# Tuning a minibinder against a GntR-type domain

The target is a GntR-type helix-turn-helix domain from a *Subtercola boreus* protein. The site combines nonpolar helical surface with neighbouring loops and is bordered by charged side chains.

Target sequence: MPLHEQVAASIRRAISDGEARQGQRIPHAKDLAAVLGVNSNTVLRAIHLLRDEGLLEAGRGKAITVSGTPEKGALVAKVNDLIAFAHSRGYGRSELVRMIELYPAGIETISVTGAS

Starting binder, 93 residues: SYRDYLFARPLVRKFLIKRYRQVKGISKEEAEEQLRNVEKSIKYFKRRLKEVRASGGLSREEKREIIEALKEYIKNLKILKKRLEERIARLSQ

Here is the predicted structure of the unmutated complex.
Amino acid sequence: MPLHEQVAASIRRAISDGEARQGQRIPHAKDLAAVLGVNSNTVLRAIHLLRDEGLLEAGRGKAITVSGTPEKGALVAKVNDLIAFAHSRGYGRSELVRMIELYPAGIETISVTGAS
Amino acid sequence: SYRDYLFARPLVRKFLIKRYRQVKGISKEEAEEQLRNVEKSIKYFKRRLKEVRASGGLSREEKREIIEALKEYIKNLKILKKRLEERIARLSQ
């Protein structure tokens, strides 16, 4: 797992655990990089990913704040875990999307045929 | 600010536990790059530790808390350094 994804996963978990609360300011990338023993670009890439996921947002003055709730953080974490697991088994994004789209039909079919 | 160091403690613990396990799967080149960054961080925190000890602007209790956090970061980074050095040595045989 690339370091920037490991940094993102750790911050995402802190959000889902309630340790990083909505509205809270995240330390500057250089300070986080020093604390984690990584390059600043690694932290910047992690922040970019978490912003795309809707868990962090840029505030005034380039301050980064937590925008995700614990519930959203937990959901995003499960999505990332599923994607990683699926890729380890040879399943791509398109196949995952199709499986998700078909899921209610499979459950509904099982329920209907229970009297057979 | 010094409060950022106290804020980051739980994040560092979570990140470093996972990173220790991941060292076994990285290339020599990646391990060498990570080692350089870890060494920079150790040097940086050793300097910050001296600055905090000399600071007159912190309460005694604040100073103790920040010093303890900085010592913890240095300790954890030294463990990571040793694991990266062991990985590099193994890949150099």

The binder's first helix runs along the site, setting Phe7 against target Pro27, Leu11 against target Ile11 and Phe15 against target Val7 and Leu36. Its second and third helices meet the target around Ala34 and Val35.

All structures and binding changes here are a model's estimates, not measurements. Every mutation is in the binder, and each design is compared with the baseline, the best design up to that point.

## Design 1

With p.Tyr5Phe and p.Pro10Met, predicted affinity is essentially unchanged. Both sit in the first helix. Met10 reaches target Ala14 and Glu19, where proline only grazed the glutamate, while Phe5 gives up tyrosine's faint touch on target Val35. The added contact at this edge brings no net benefit, and the starting binder remains the baseline.

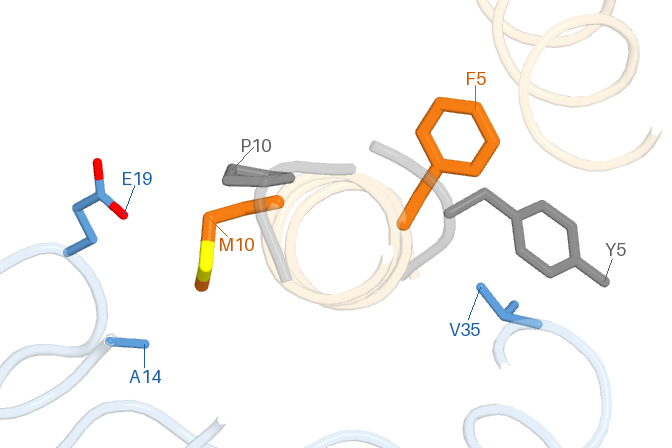
p.Pro10Met and p.Tyr5Phe with target Ala14, Glu19 and Val35; old side chains are gray, new ones orange and target residues blue. These views use one predicted model apiece and draw its polar contacts as dashes; some don't hold up in repeat predictions, and the text doesn't count them.

## Design 2

The single mutation p.Leu16Phe is predicted to stabilize the complex. Leucine at this first-helix position had no consistent partner, whereas the longer ring reaches target Leu36. Covering that nonpolar side chain probably outweighs the loss of binder Phe15's contact with target Val38 and of binder Gln22's hydrogen bond to target Gln6. This becomes the baseline.

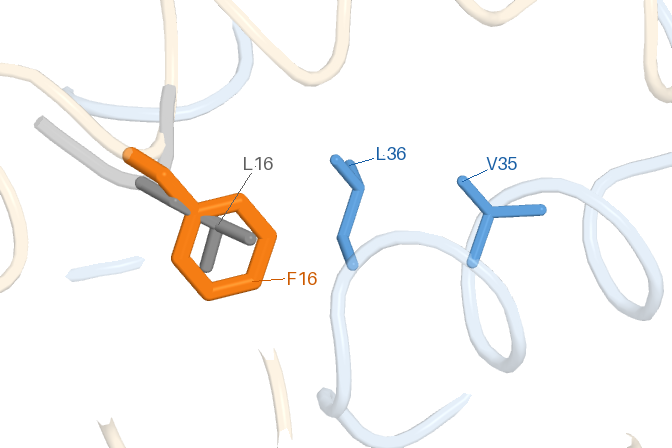
p.Leu16Phe with target Val35 and Leu36.

## Design 3

With p.Tyr73Trp, in the third helix, predicted affinity falls sharply. Both rings rest against target Val35, and binder Phe7 even gains contact with target Ala20, so the contacts don't explain the drop. The bulkier indole may fit poorly where tyrosine sat. Tyr73 stays.

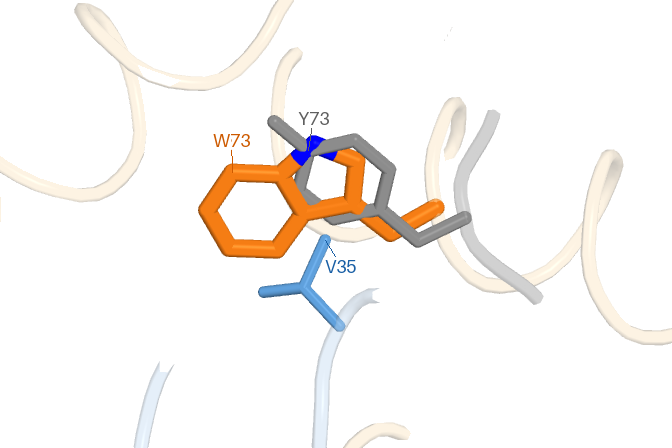
p.Tyr73Trp with target Val35.

## Design 4

Together, p.Asp4Pro, p.Ala8Ile and p.Asn37Asp are expected to help. Pro4 still lies against target Pro27; it gives up a salt bridge to target Arg25 but removes a negative charge near target Asp31. Proline is also easily accommodated at the start of a helix. Ile8 reaches target Pro27 and Val35, where alanine only brushed the valine. In the second helix, Asp37 keeps asparagine's contacts with target Val38 and Asn39.

Better nonpolar coverage and less repulsion are plausible reasons, though no one mutation can take the credit. All three enter the baseline.

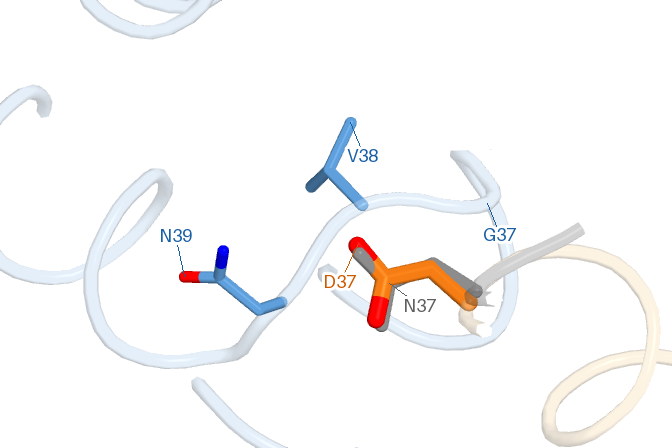
p.Asn37Asp with target Gly37, Val38 and Asn39.

## Design 5

The combination of p.Phe15Leu, p.Arg19His and p.Gln22Glu is predicted to destabilize the complex severely. Leu15 keeps target Ser10 and Leu36 and picks up Ile11, but loses Gln6 and Val7. His19 holds neither arginine's contact with target Leu3 nor its hydrogen bonds to the Leu36 and Gly37 backbone. Glu22 only skims target Gln6, to which glutamine was hydrogen-bonded in the baseline. This whole stretch of the first helix seems to loosen, and none of the mutations is kept.

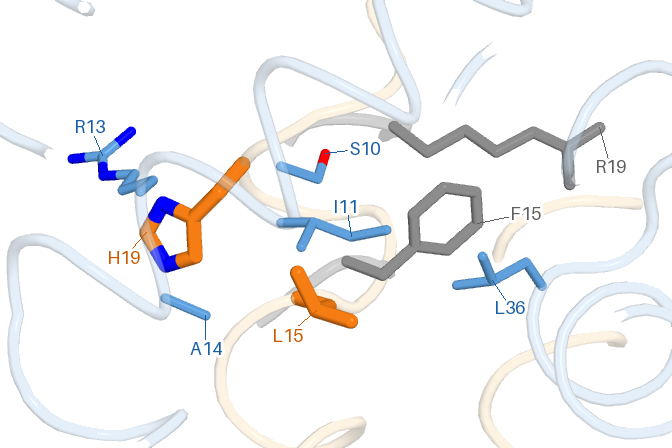
p.Phe15Leu and p.Arg19His, with the old binder laid onto the new pose, beside target Ser10, Ile11, Arg13, Ala14 and Leu36.

## Design 6

With p.Tyr5Leu and p.Arg19Gln, predicted affinity increases. Leu5 trades tyrosine's hydrogen bond to target Asp31 and contact with Val35 for a seat against Pro27, still touching Asp31. Gln19 leaves target Leu3 and the Leu36 and Gly37 backbone to hydrogen-bond with Gln6, so arginine's interactions are evidently replaceable.

In the second helix, binder Arg48 now forms a salt bridge with target Asp31, perhaps because tyrosine has made room. The two mutations' shares can't be separated, and both join the baseline.

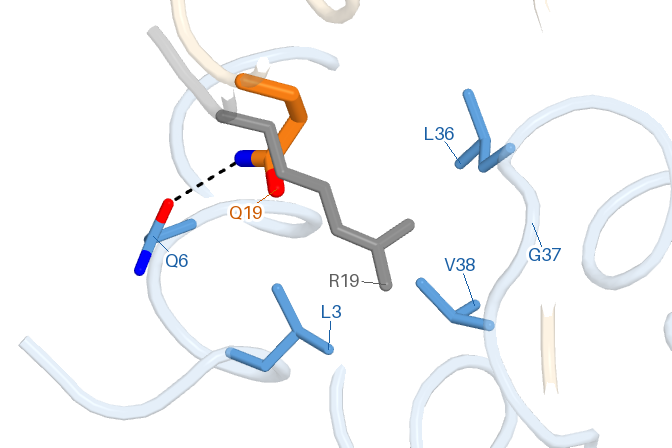
p.Arg19Gln with target Leu3, Gln6, Leu36, Gly37 and Val38.

## Design 7

Combining p.Pro4Asp, p.Ile8Phe and p.Leu11Tyr is expected to hurt a great deal. Asp4 restores the salt bridge to target Arg25. Phe8 leaves target Pro27 for Ser10, Ile11 and Leu36, partly taking over binder Leu11's territory. Tyr11 in turn leaves target Ser10 and Ile11, touching Arg13 and Ala14 and hydrogen-bonding to Asp17. The two rings may be too large for the original arrangement, and the new polar bonds don't compensate. The baseline stands.

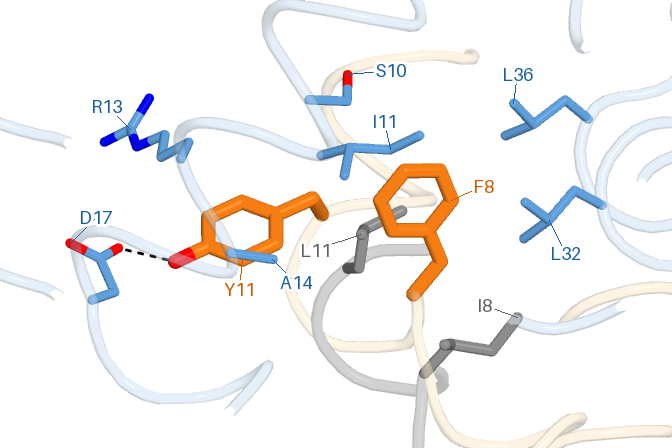
p.Leu11Tyr and p.Ile8Phe with target Ser10, Ile11, Arg13, Ala14, Asp17, Leu32 and Leu36.

## Design 8

With p.Leu11Ile, p.Phe15Tyr and p.Phe45Arg, predicted affinity is much lower. The binder shifts on the target. Its new isoleucine touches target Ile11 and Leu32 but loses Ser10 and Ala14, while Tyr15 keeps target Val7 and Leu36 and adds a hydrogen bond involving backbone at Ser10. In the second helix, Arg45 bonds to the backbone of target Val35 and Leu36, where phenylalanine covered Ala34 and Val35. Putting a charge on that nonpolar patch is one possible cost among several. All three are dropped.

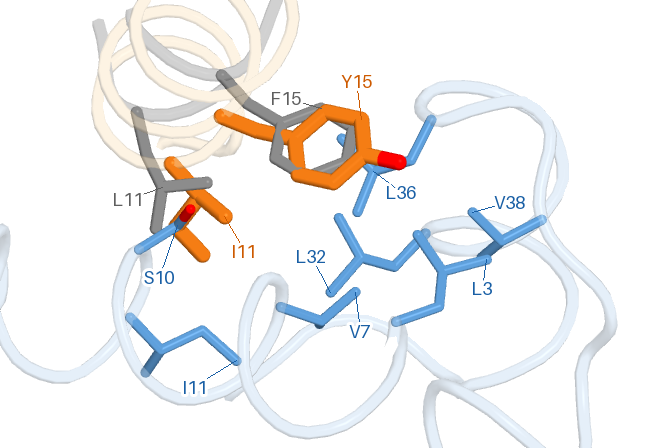
p.Phe15Tyr and p.Leu11Ile with target Leu3, Val7, Ser10, Ile11, Leu32, Leu36 and Val38.

## Design 9

The pair p.Leu5Ala and p.Gln22Ser is predicted to destabilize the complex greatly. The model no longer places the binder reliably, so new contacts can't be read. Leu5 lay against target Pro27 and Asp31, and Gln22 hydrogen-bonded to target Gln6. Shortening both may weaken the first helix's hold at either end. Neither is adopted.

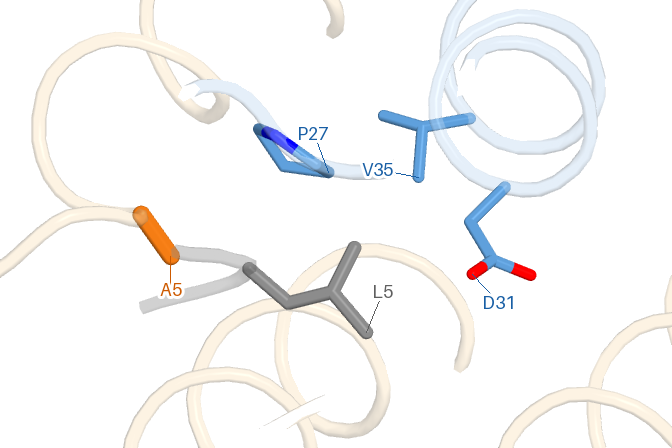
p.Leu5Ala with target Pro27, Asp31 and Val35.

## Design 10

With p.Lys14Asn and p.Asp37Ser, predicted affinity decreases. Lys14, although close to the like-charged target Arg13, formed salt bridges with Asp17 and Glu19; the short, neutral asparagine finds no regular partner. Ser37 keeps target Val38 but loses Asn39. The missing salt bridges are a likely cost, though serine may contribute. The baseline is retained.

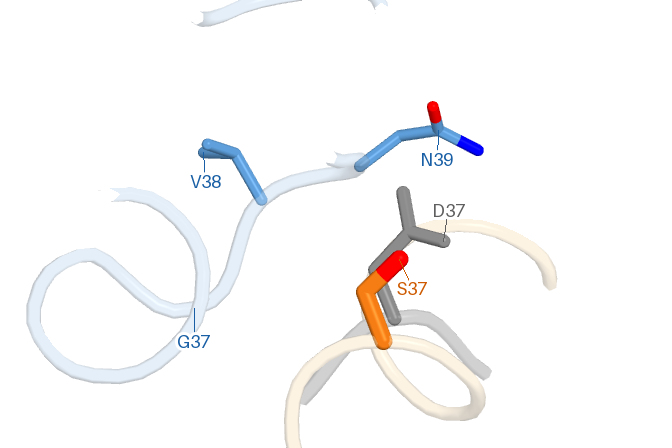
p.Asp37Ser with target Gly37, Val38 and Asn39.

## Design 11

Pairing p.Leu11Ala with p.Tyr73Ile is expected to hurt badly. No dependable binding arrangement emerges. Leu11 sat against target Ser10, Ile11 and Ala14, and Tyr73 against target Val35, so the smaller side chains presumably leave nonpolar surface uncovered in two places. Both mutations are discarded.

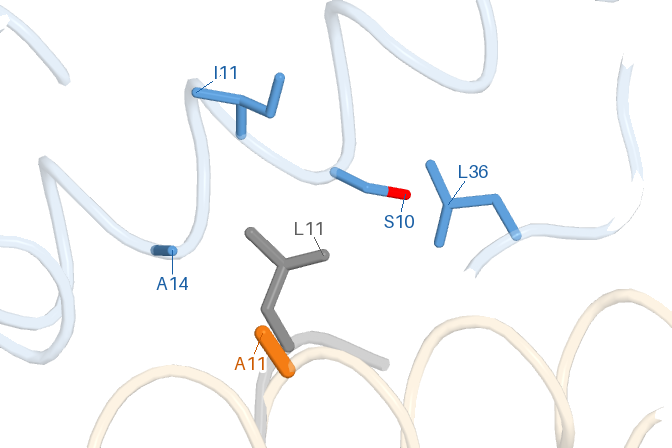
p.Leu11Ala, laid onto the earlier design's pose, with target Ser10, Ile11, Ala14 and Leu36.

## Design 12

With p.Phe7Lys and p.Tyr44His, predicted affinity is about the same. Lys7 retains only target Gln24, losing Ala20 and Arg25. His44, in the second helix, keeps target Ala34 but loses Lys30 and Asp31, including the hydrogen bond to the latter. These contacts with a mostly polar border apparently count for little, even when aromatic rings make them. The baseline is unchanged.

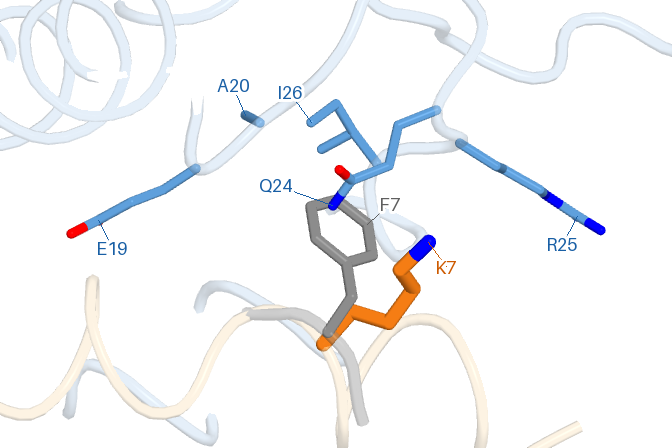
p.Phe7Lys with target Glu19, Ala20, Gln24, Arg25 and Ile26.

## Design 13

Together, p.Phe15Leu, p.Tyr44Pro and p.Arg48Lys are predicted to destabilize the complex strongly. The binder's placement becomes uncertain. Phe15 covered target Val7 and Leu36, while Tyr44 and Arg48 both engaged target Asp31. Since histidine was tolerated at 44, proline's tendency to break a helix is a better suspect than the loss of tyrosine's contacts, but leucine at 15 also appeared in design 5. None is carried forward.

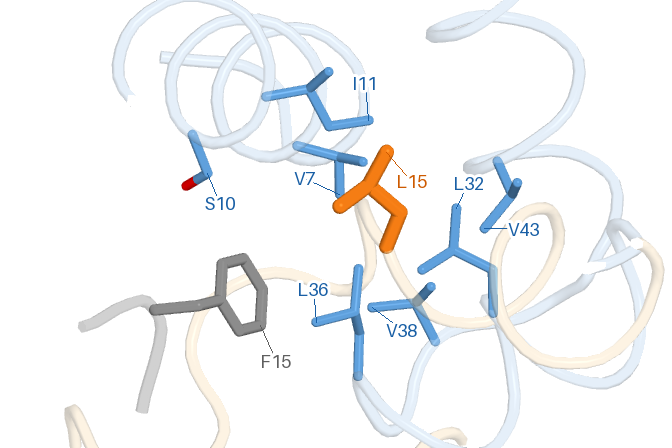
p.Phe15Leu, laid onto the earlier design's pose, with target Val7, Ser10, Ile11, Leu32, Leu36, Val38 and Val43.

## Design 14

The mutation p.Tyr20Met leaves predicted affinity much as it was. Neither side chain at this first-helix position makes lasting contact with the target, which fits the lack of effect. Tyr20 remains in the baseline.

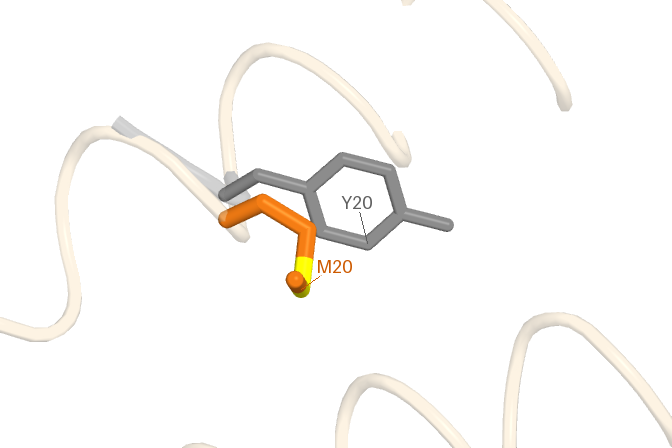
p.Tyr20Met, with no target residue close enough to be drawn.

## Design 15

With p.Tyr73Ala alone, predicted affinity drops steeply. The model can't settle on a position for the binder, although tyrosine's only steady target partner was Val35. Tryptophan also fared poorly here, as did the design containing isoleucine. That suggests a need for tyrosine's particular size and shape, perhaps to brace the binder's helices as well as to cover the valine. Tyr73 is kept.

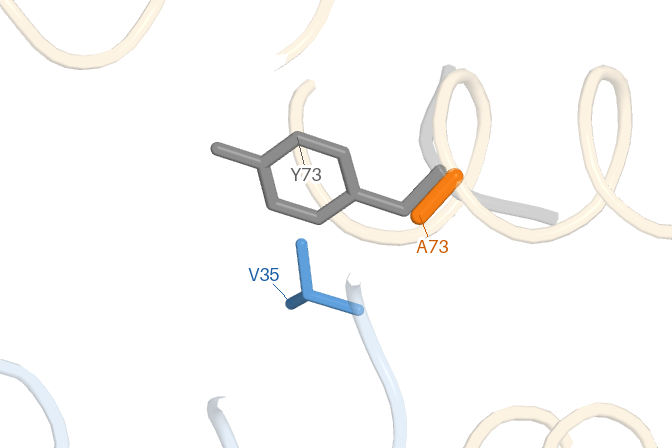
p.Tyr73Ala, laid onto the earlier design's pose, with target Val35.

## Design 16

The set p.Phe15Trp, p.Phe16Tyr and p.Lys18Ala is expected neither to help nor to hurt appreciably. Trp15 keeps target Val7 and Leu36, extends to Leu3, Gln6 and Val38, and hydrogen-bonds to the Leu36 backbone. Tyr16 touches target Val35 and Leu36 and bonds to their backbone. Ala18 removes a positive charge near target Arg13. The site seems to have room for these larger rings, but the contacts don't explain why nothing is gained. The baseline holds.

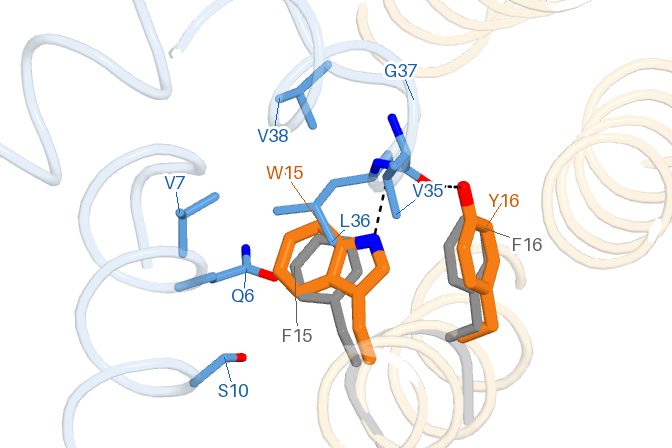
p.Phe15Trp and p.Phe16Tyr with target Gln6, Val7, Ser10, Val35, Leu36, Gly37 and Val38.

## Design 17

With p.Leu5Met, p.Lys14Tyr and p.Phe16Tyr, predicted affinity is far lower. The modelled complex is too uncertain to interpret. Leu5 touched target Pro27 and Asp31, Lys14 paired with target Asp17 and Glu19, and Phe16 covered target Leu36. Tyr16 was tolerated in design 16, albeit in different company, so suspicion falls more on the lost charge at 14 or the flexible methionine at 5. All three are set aside.

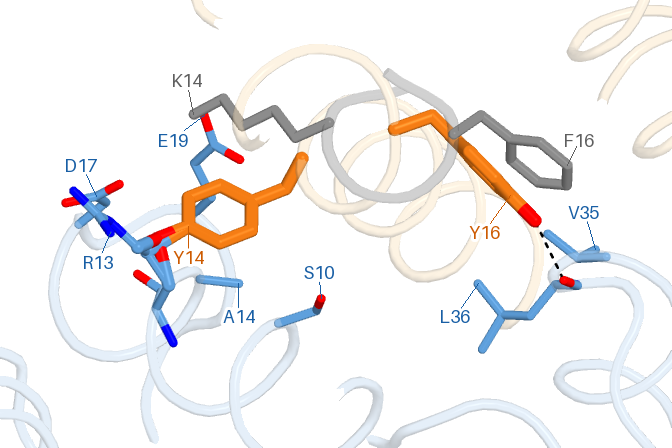
p.Lys14Tyr and p.Phe16Tyr with target Ser10, Arg13, Ala14, Asp17, Glu19, Val35 and Leu36.

## Design 18

On its own, p.Pro4Ile is predicted to destabilize the complex substantially. Isoleucine keeps target Pro27 but loses Arg25. Its neighbours suffer too: binder Leu5 lets go of target Pro27 and Asp31, and binder Phe7 of target Ala20. Proline may therefore set the geometry of the helix's first turn in a way that a branched nonpolar residue can't. Pro4 stays.

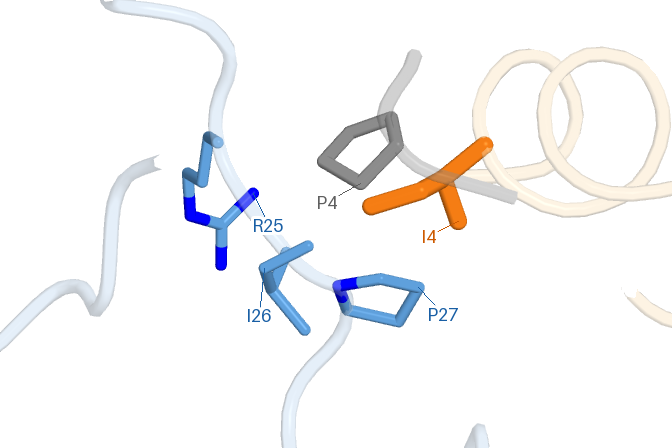
p.Pro4Ile with target Arg25, Ile26 and Pro27.

## Design 19

The mutations p.Lys14Thr, p.Asp37Met and p.Leu77Lys are together expected to hurt considerably. Thr14 loses the salt bridges to target Asp17 and Glu19. Met37 keeps target Val38 and exchanges Asn39 for Gly37. In the third helix, Leu77 lightly touched the target from Ala34 to Gly37, whereas Lys77 hydrogen-bonds to the Val35 backbone. That bond may not repay bringing a charge into nonpolar surroundings, though any of the three could contribute. None is kept.

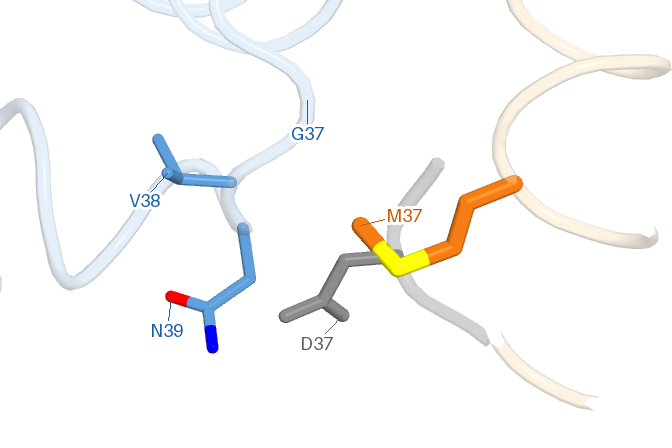
p.Asp37Met with target Gly37, Val38 and Asn39.

## The best design

Design 6 is the best overall, with a confidently modelled interface and much higher predicted affinity than the starting binder. It carries p.Asp4Pro, p.Tyr5Leu, p.Ala8Ile, p.Leu16Phe, p.Arg19Gln and p.Asn37Asp.

Final sequence: SYRPLLFIRPLVRKFFIKQYRQVKGISKEEAEEQLRDVEKSIKYFKRRLKEVRASGGLSREEKREIIEALKEYIKNLKILKKRLEERIARLSQ

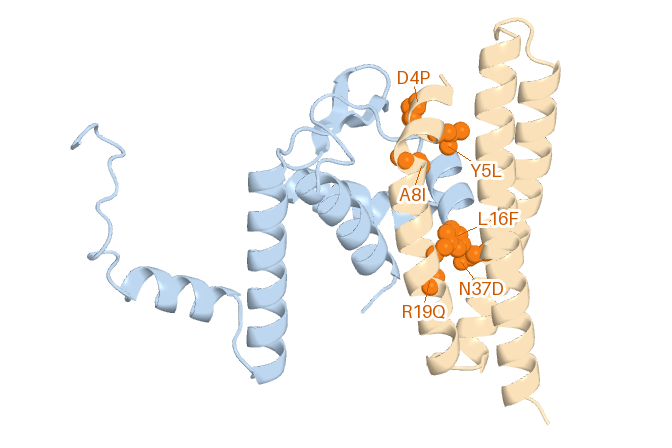
The whole final complex, with the target pale blue, the binder pale orange and side chains that differ from the start as orange spheres.

## What this target wants

The predictions favor well-fitted nonpolar cover for target Val7, Ile11, Pro27, Val35 and Leu36. On the binder, single mutations give the clearest evidence: phenylalanine over leucine at 16, proline over isoleucine at 4, and tyrosine over tryptophan or alanine at 73. Combined mutations point less firmly to leucine at 5 and 11, isoleucine at 8, phenylalanine at 45, and phenylalanine or possibly tryptophan at 15.

Around that core, the predictions favor binder Lys14 beside target Asp17 and Glu19; every design replacing it fares worse, though always with other changes. The best design also places Gln19 and Gln22 at target Gln6, Arg48 at target Asp31, and Asp37 at target Val38 and Asn39. Binder positions 7, 20 and 44 appear more forgiving.

The predictions argue against shrinking the central side chains, crowding 8 and 11 with rings, placing charges at 45 or 77, or putting proline within the second helix, although these lessons come largely from combinations. Extra contacts and hydrogen bonds are not enough in themselves to raise predicted affinity.